Refining a nanobody against Vibrio flavodoxin

The nanobody covered a mostly helical surface of a Vibrio flavodoxin, where a hydrophobic patch lay among charged and polar side chains, bordered by a short stretch of strand. All structures and outcomes described here were computed, and none was measured in an experiment.

Target sequence: MIEIPRLVNEKNKWLSAQVDVEFPTAPSLKGKALYLASTGQSQYREIDWVPDDTHSDQALENCYLVDFHRLTVMFAVLQAEKYKTQADKDVIVEFFTQIMLSPPCQLYLGFDDGTPVAAGIITRNDSELLISDIVILPNQHYSDVDHFARVLIKKAGFSASEKIRCVIESD

Starting nanobody sequence: DVQLQASGGGSVQAGGSLRLSCVASQNISSLLLVGWYRQVPGSQRERVALIVDSWKLYAGSVEGRFTISRDNAKNSIYLQMNNLKPEDSAVYYCRALLNRFYWGQGTQVTVSS

In silico complex, binder last:
């Protein structure tokens, strides 16, 4: 049995705040509501962090921190692929493109031959790490949620001796 | 507000080609996402192709046959449609994202057997 991490609330609060502005667009507010409703069905599990990485260096080399706005748009388009209707995809894209990059959340993209194919969020504090909002499209580098999550944990850059509680969000 | 003016639709026999054009009212390099969508009466609009920076994404049904491109100097977005099929018949709309999504007016494409 796993206690729902504090970082889940921190991440959702951080995302919600992105549209708490003077003149939000109506679709971005609809996107927030749709997103928050979908996260209520996520599951969480603790993962044993293993620093020894025998996997391909290409998975790590093709994984990038989103550090400017056009990468945020690619992230948003990938997040929208979780949704079936174009109407839902549209409001999700509009919601995620409101993000102003800031702590405690970092957005990551994984690429396959120059094409964004994976996305995820790292949220951290002094003692915990949450890997959430994982999207993976068919690709050659990232096989499943666990694989991409472990790539992101390695990107987080803490040593094997650090006692960090790592939690993965899954559907 | 972003204004988009789509053109280039028409009638063509199956196997033919058409090129759609869309002119934006502001510098398209400032637009975060540009794309083409289509709608058959009674259905939802569906994504055909989009561009984010250098990344292009196509619907599976058009991949290999359609090419999206942009020309920043002409403030224009294009859709080259080759090897057209009757199921490609639809009203085509260009679209852009800045602070929100904006739609162009549609242009009709009709592909006859």
């Amino acid at each position: 049995m796993i206690e729902i991490p504090r970082l889940v609330n921190e991440k959702n609060k951080w995302l919600s705040a992105q549209v708490d502005v003077e003149f939000p667009t109506a679709p971005s507010l609809k996107g927030k509501a749709l997103y928050l409703a979908s996260t209520g069905q996520s599951q969480y599990r603790e993962i044993d962090w293993v620093p020894d990485d025998t996997h391909s260096d290409q998975a790590l080399e093709n994984c990038y921190l989103v550090d400017f706005h056009r990468l945020t748009v690619m992230f948003a388009v990938l997040q929208a692929e979780k949704y079936k209707t174009q109407a839902d995809k549209d409001v999700i894209v509009e919601f995620f493109t409101q993000i102003m990059l800031s702590p405690p959340c970092q957005l990551y993209l994984g690429f396959d031959d120059g094409t964004p194919v994976a996305a995820g969020i790292i949220t951290r504090n002094d003692s915990e790490l949450l890997i959430s909002d994982i999207v993976i499209l068919p690709n050659q580098h990232y096989s499943d949620v666990d694989h991409f999550a472990r790539v992101l944990i390695k990107k987080a850059g803490f040593s094997a001796s650090e006692k960090i509680r790592c939690v993965i969000e899954s559907d | 507000d972003v204004q988009l003016q789509a053109s280039g639709g028409g009638s063509v026999q199956a196997g033919g080609s058409l090129r759609l054009s869309c002119v934006a009212s502001q510098n398209i390099s400032s637009l975060l996402l540009v794309g083409w969508y289509r709608q058959v009466p009674g259905s939802q609009r569906e994504r055909v192709a989009l561009i984010v920076d250098s990344w292009k994404l196509y619907a599976g049904s058009v991949e290999g046959r359609f090419t999206i491109s942009r020309d920043n100097a002409k403030n224009s977005i294009y859709l080259q449609m080759n090897n057209l099929k009757p199921e490609d018949s639809a009203v085509y709309y260009c679209r852009a994202l800045l602070n929100r999504f904006y739609w162009g007016q549609g242009t009709q494409v009709t592909v006859s057997s």

In the starting complex, binder residues L32, L33, V52 and W55 covered the target's hydrophobic V73, M74 and V77. Binder R47 and R95 formed salt bridges with target E81 and D90, respectively. Each new design was made from the best so far, called the incumbent, and compared with it.

Design 1, carrying L32D, D53W and N99Y, probably bound more strongly, according to the prediction. In CDR1, D32 kept leucine's contact with target V73 and replaced packing against H69 with a hydrogen bond. In CDR2, W53 reached target M74 as well as R70. In CDR3, where asparagine had made little contact, Y99 lay against target T25 and Q98 and formed backbone hydrogen bonds with F23 and Q98. Added polar pairing and buried surface may have outweighed the loss of binder L33's contact with target V73. All three substitutions were carried forward.

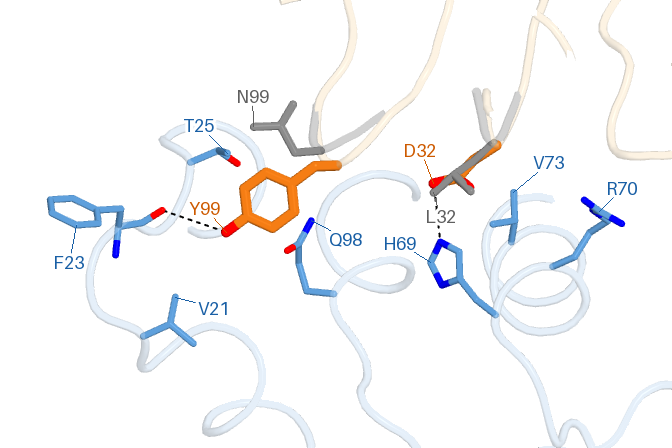
N99Y and L32D, with old side chains in gray and new ones in orange, beside target residues in blue, including F23, H69 and Q98. In every panel, a dashed line is a polar contact in that particular model; the text goes by what most predictions agree on, which may be fewer bonds.

For design 2, the model suggested that S29D and L57M enhanced recognition of the target. Binder M57 rested against target E81, which leucine had only grazed. Binder D29 made a backbone hydrogen bond to target R70, though serine had also done so in one model of the starting complex. Methionine's reach or a negative charge near arginine may have helped, and this design became the incumbent.

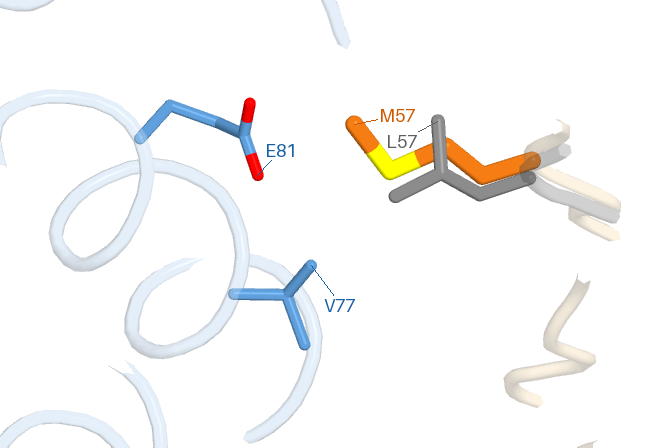
L57M beside target V77 and E81.

The short version for design 3, with D32L, W53D and Y99K, was a prediction of much worse binding. Binder L32 could not hydrogen-bond to target H69, D53 gave up tryptophan's packing against target F68, R70 and M74, and K99 lost the backbone hydrogen bond to target Q98. The gains of design 1 appeared to be undone, and the incumbent stayed.

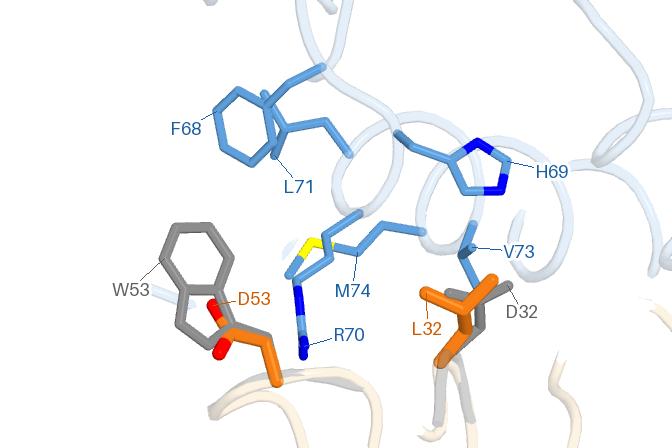
D32L and W53D near target F68, H69, R70 and M74.

Design 4, the D32L and W55F variant, showed far poorer predicted binding and was discarded. It could not be placed reliably on the target, so its new contacts were unknown. In the incumbent, W55 had spanned target M74, V77, L78 and P116. A smaller ring might cover that patch less fully, but removing the bond from binder D32 to target H69 could also have been responsible.

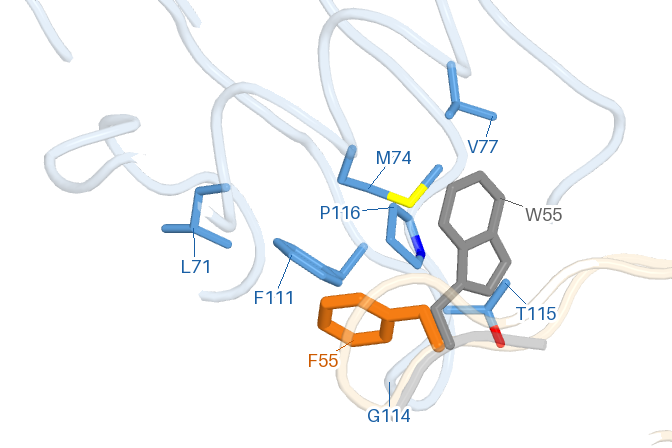
W55F among target M74, V77, T115 and P116.

With V52M and W55L in design 5, predicted binding went down sharply, and no dependable complex emerged. Binder V52 had sat against target V73 and M74, next to the surface under W55. Methionine may have crowded the first site while leucine underfilled the second, so remaining hydrophobic was apparently not enough. Neither substitution was kept.

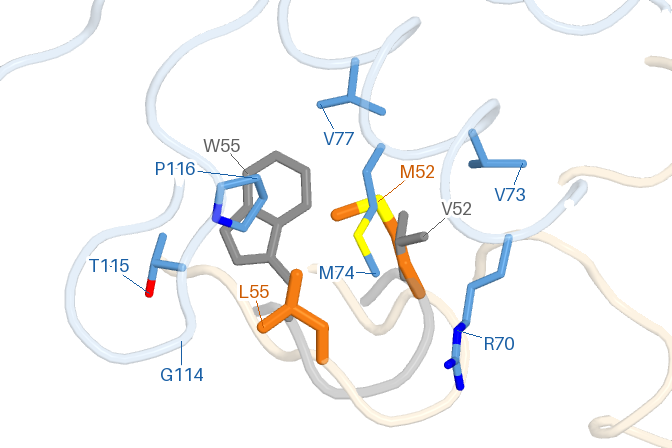
W55L and V52M near target V73, M74, V77 and P116.

After R95K and F101W in design 6, predicted affinity improved. Binder K95 preserved the salt bridge to target D90. Binder W101 retained phenylalanine's packing against target D90 and V93, extended it to E94, and added backbone hydrogen bonds with D90 and E94. Binder L33 also regained target V73. Tryptophan's larger ring and NH donor offered a plausible explanation, although its effect was not isolated. This design became the incumbent.

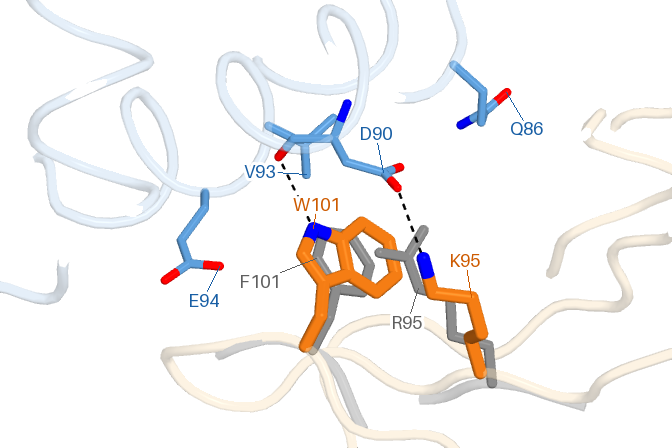
F101W and R95K beside target D90, V93 and E94.

Design 7, combining M57R, L97Y and R100G, was predicted to bind much less strongly. Locally it looked attractive: binder R57 turned packing against target E81 into a salt bridge, and Y97 added a hydrogen bond to target T97. However, binder Y99 and W101 lost their backbone hydrogen bonds to target Q98 and E94. A bulky tyrosine or flexible glycine may have disturbed CDR3, and the incumbent stood.

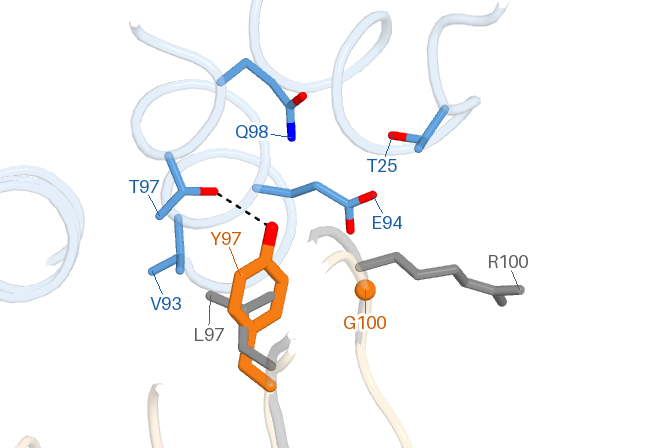
L97Y and R100G near target E94, T97 and Q98.

In design 8, the model suggested that R100T and W101F had little effect on recognition. Binder T100 hydrogen-bonded to target E94, which arginine had scarcely reached, while F101 lost tryptophan's hydrogen bonds. Binder L33, R47 and L97 also lost contacts. The new bond may have offset these losses, but the incumbent was retained.

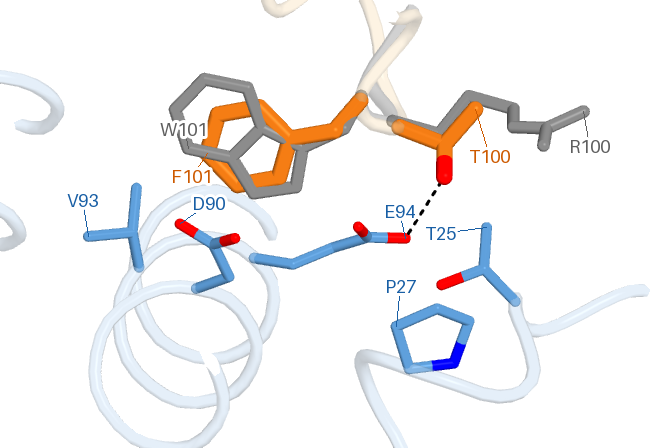
W101F and R100T beside target D90, V93 and E94.

For design 9, with K95R and R100T, the prediction in brief was much worse binding, with no trustworthy placement on the target. The known contacts did not explain this. Arginine at binder position 95 had paired with target D90 before, R100 made little contact, and T100 had been tolerated in design 8. The pair was dropped.

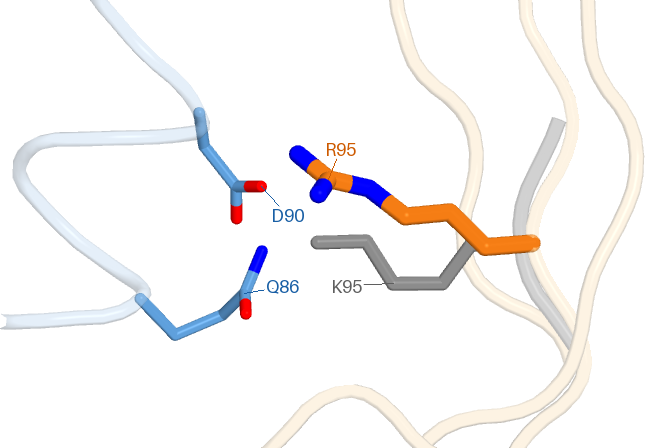
K95R, laid onto the earlier design's pose, near target Q86 and D90.

Design 10, the L50I and K95R variant, showed essentially unchanged binding in the model. Binder I50 met target V77 more closely than leucine had, R95 kept the salt bridge to target D90, and L97 lost contact with target T97. Either basic residue could evidently serve at position 95, suggesting that design 9 suffered from its particular combination. The incumbent remained.

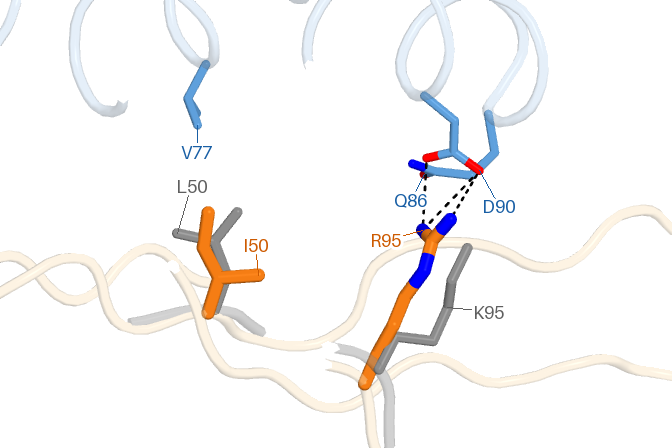
K95R and L50I beside target V77, Q86 and D90.

When design 11 introduced D32L, L50Y and R100K, predicted binding fell steeply, and the model found no convincing arrangement. Binder L50 and R100 had been marginal to the interface, whereas D32 had bonded to target H69. Losing that bond was a plausible cause, though the bulk of Y50 could have contributed. The design was set aside.

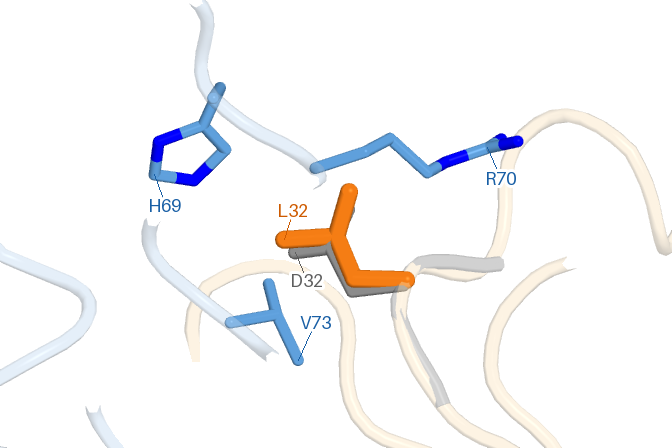
D32L near target H69, R70 and V73.

Expected affinity after W55Y and W101N, in design 12, was greatly reduced, and the binding geometry was uncertain. Binder W55 had covered target M74, V77 and P116, while W101 had covered target D90, V93 and E94. Smaller, more polar replacements probably buried less surface at one or both sites. Both tryptophans stayed.

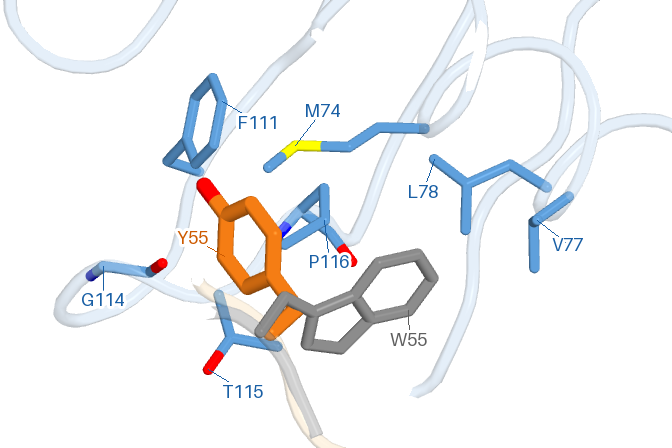
W55Y, laid onto the earlier design's pose, among target M74, V77 and P116.

Design 13, carrying L50Y and Y99H, probably bound less strongly, as modelled. Binder Y50 made fuller contact with target V77, H99 kept the backbone hydrogen bond to target Q98, and framework Y37 gained hydrogen bonds to target Q86 and D90. These apparent gains left the decline unexplained, and the incumbent was kept.

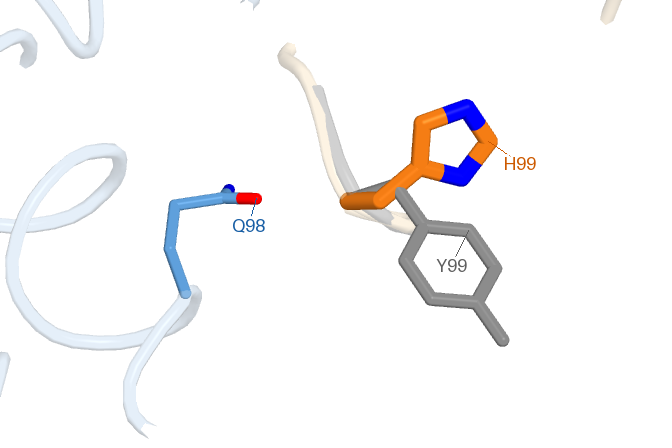
Y99H beside target Q98.

For design 14, the model suggested that D29R, L50V and L97G severely hindered recognition, and it gave no reliable complex. Arginine at binder position 29 might have repelled target R70, to which D29 had been hydrogen-bonded. Glycine removed the side chain that had rested on target T97, and valine shortened one that only brushed target V77. Their effects could not be separated, and none was adopted.

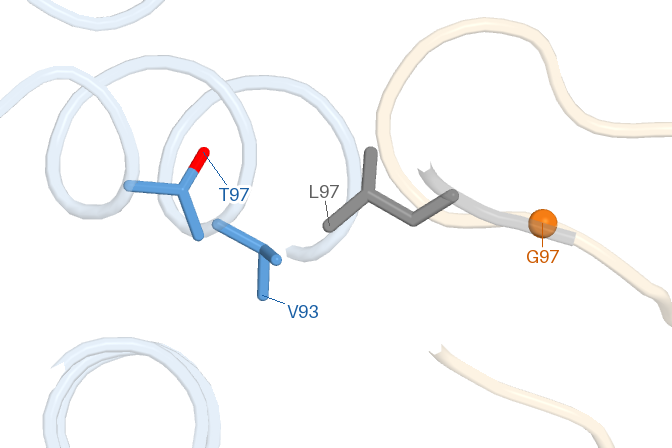
L97G near target V93 and T97.

The short version for design 15, with D32L and W53D, was that binding was expected to be much worse. Binder L32 still touched target H69 and V73 but lacked the hydrogen bond, while D53 touched target R70 as tryptophan had. Because Y99 was retained, the result supported the value of D32 and W53 as a pair, without distinguishing between them. The incumbent held.

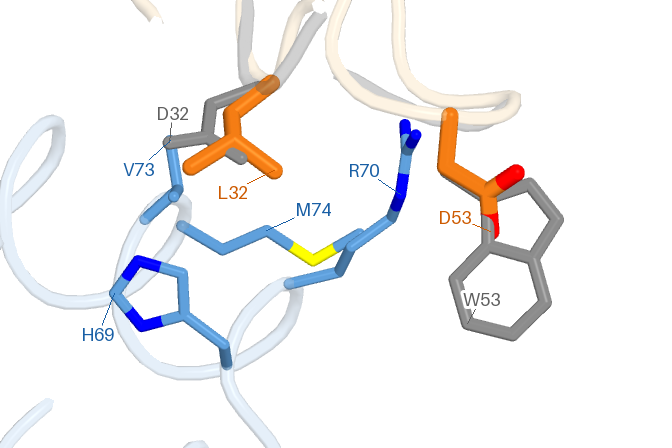
D32L and W53D beside target H69, R70, V73 and M74.

The best design overall was design 6, which carried S29D, L32D, D53W, L57M, R95K, N99Y and F101W. It was predicted to bind far better than the starting nanobody, and its interface was modelled with confidence.

Final sequence: DVQLQASGGGSVQAGGSLRLSCVASQNIDSLDLVGWYRQVPGSQRERVALIVWSWKMYAGSVEGRFTISRDNAKNSIYLQMNNLKPEDSAVYYCKALLYRWYWGQGTQVTVSS

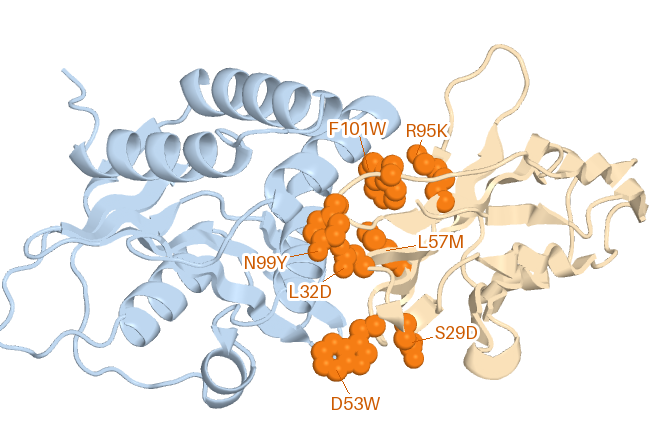
The whole final complex, with the target in pale blue, the binder in pale orange and side chains that differ from the start as orange spheres.

Around target H69 and R70, the predictions favored aspartates at binder positions 29 and 32 and tryptophan at 53. Over the hydrophobic patch of target V73, M74, V77 and P116, they favored a compact V52 and a broad W55. Every design that restored L32 or shrank W55 fared much worse, although each also carried another substitution.

Along the target's stretch from E81 to Q98, the predictions favored binder R47 and M57 beside E81, a basic residue at 95 opposite D90, leucine at 97, tyrosine at 99 and an aromatic ring at 101, tryptophan in the best design. With the same caution about combined substitutions, they argued against arginine at 29, tyrosine at 50 and glycine at 97 or 100, and against gaining side-chain bonds at the cost of the backbone hydrogen bonds made by CDR3.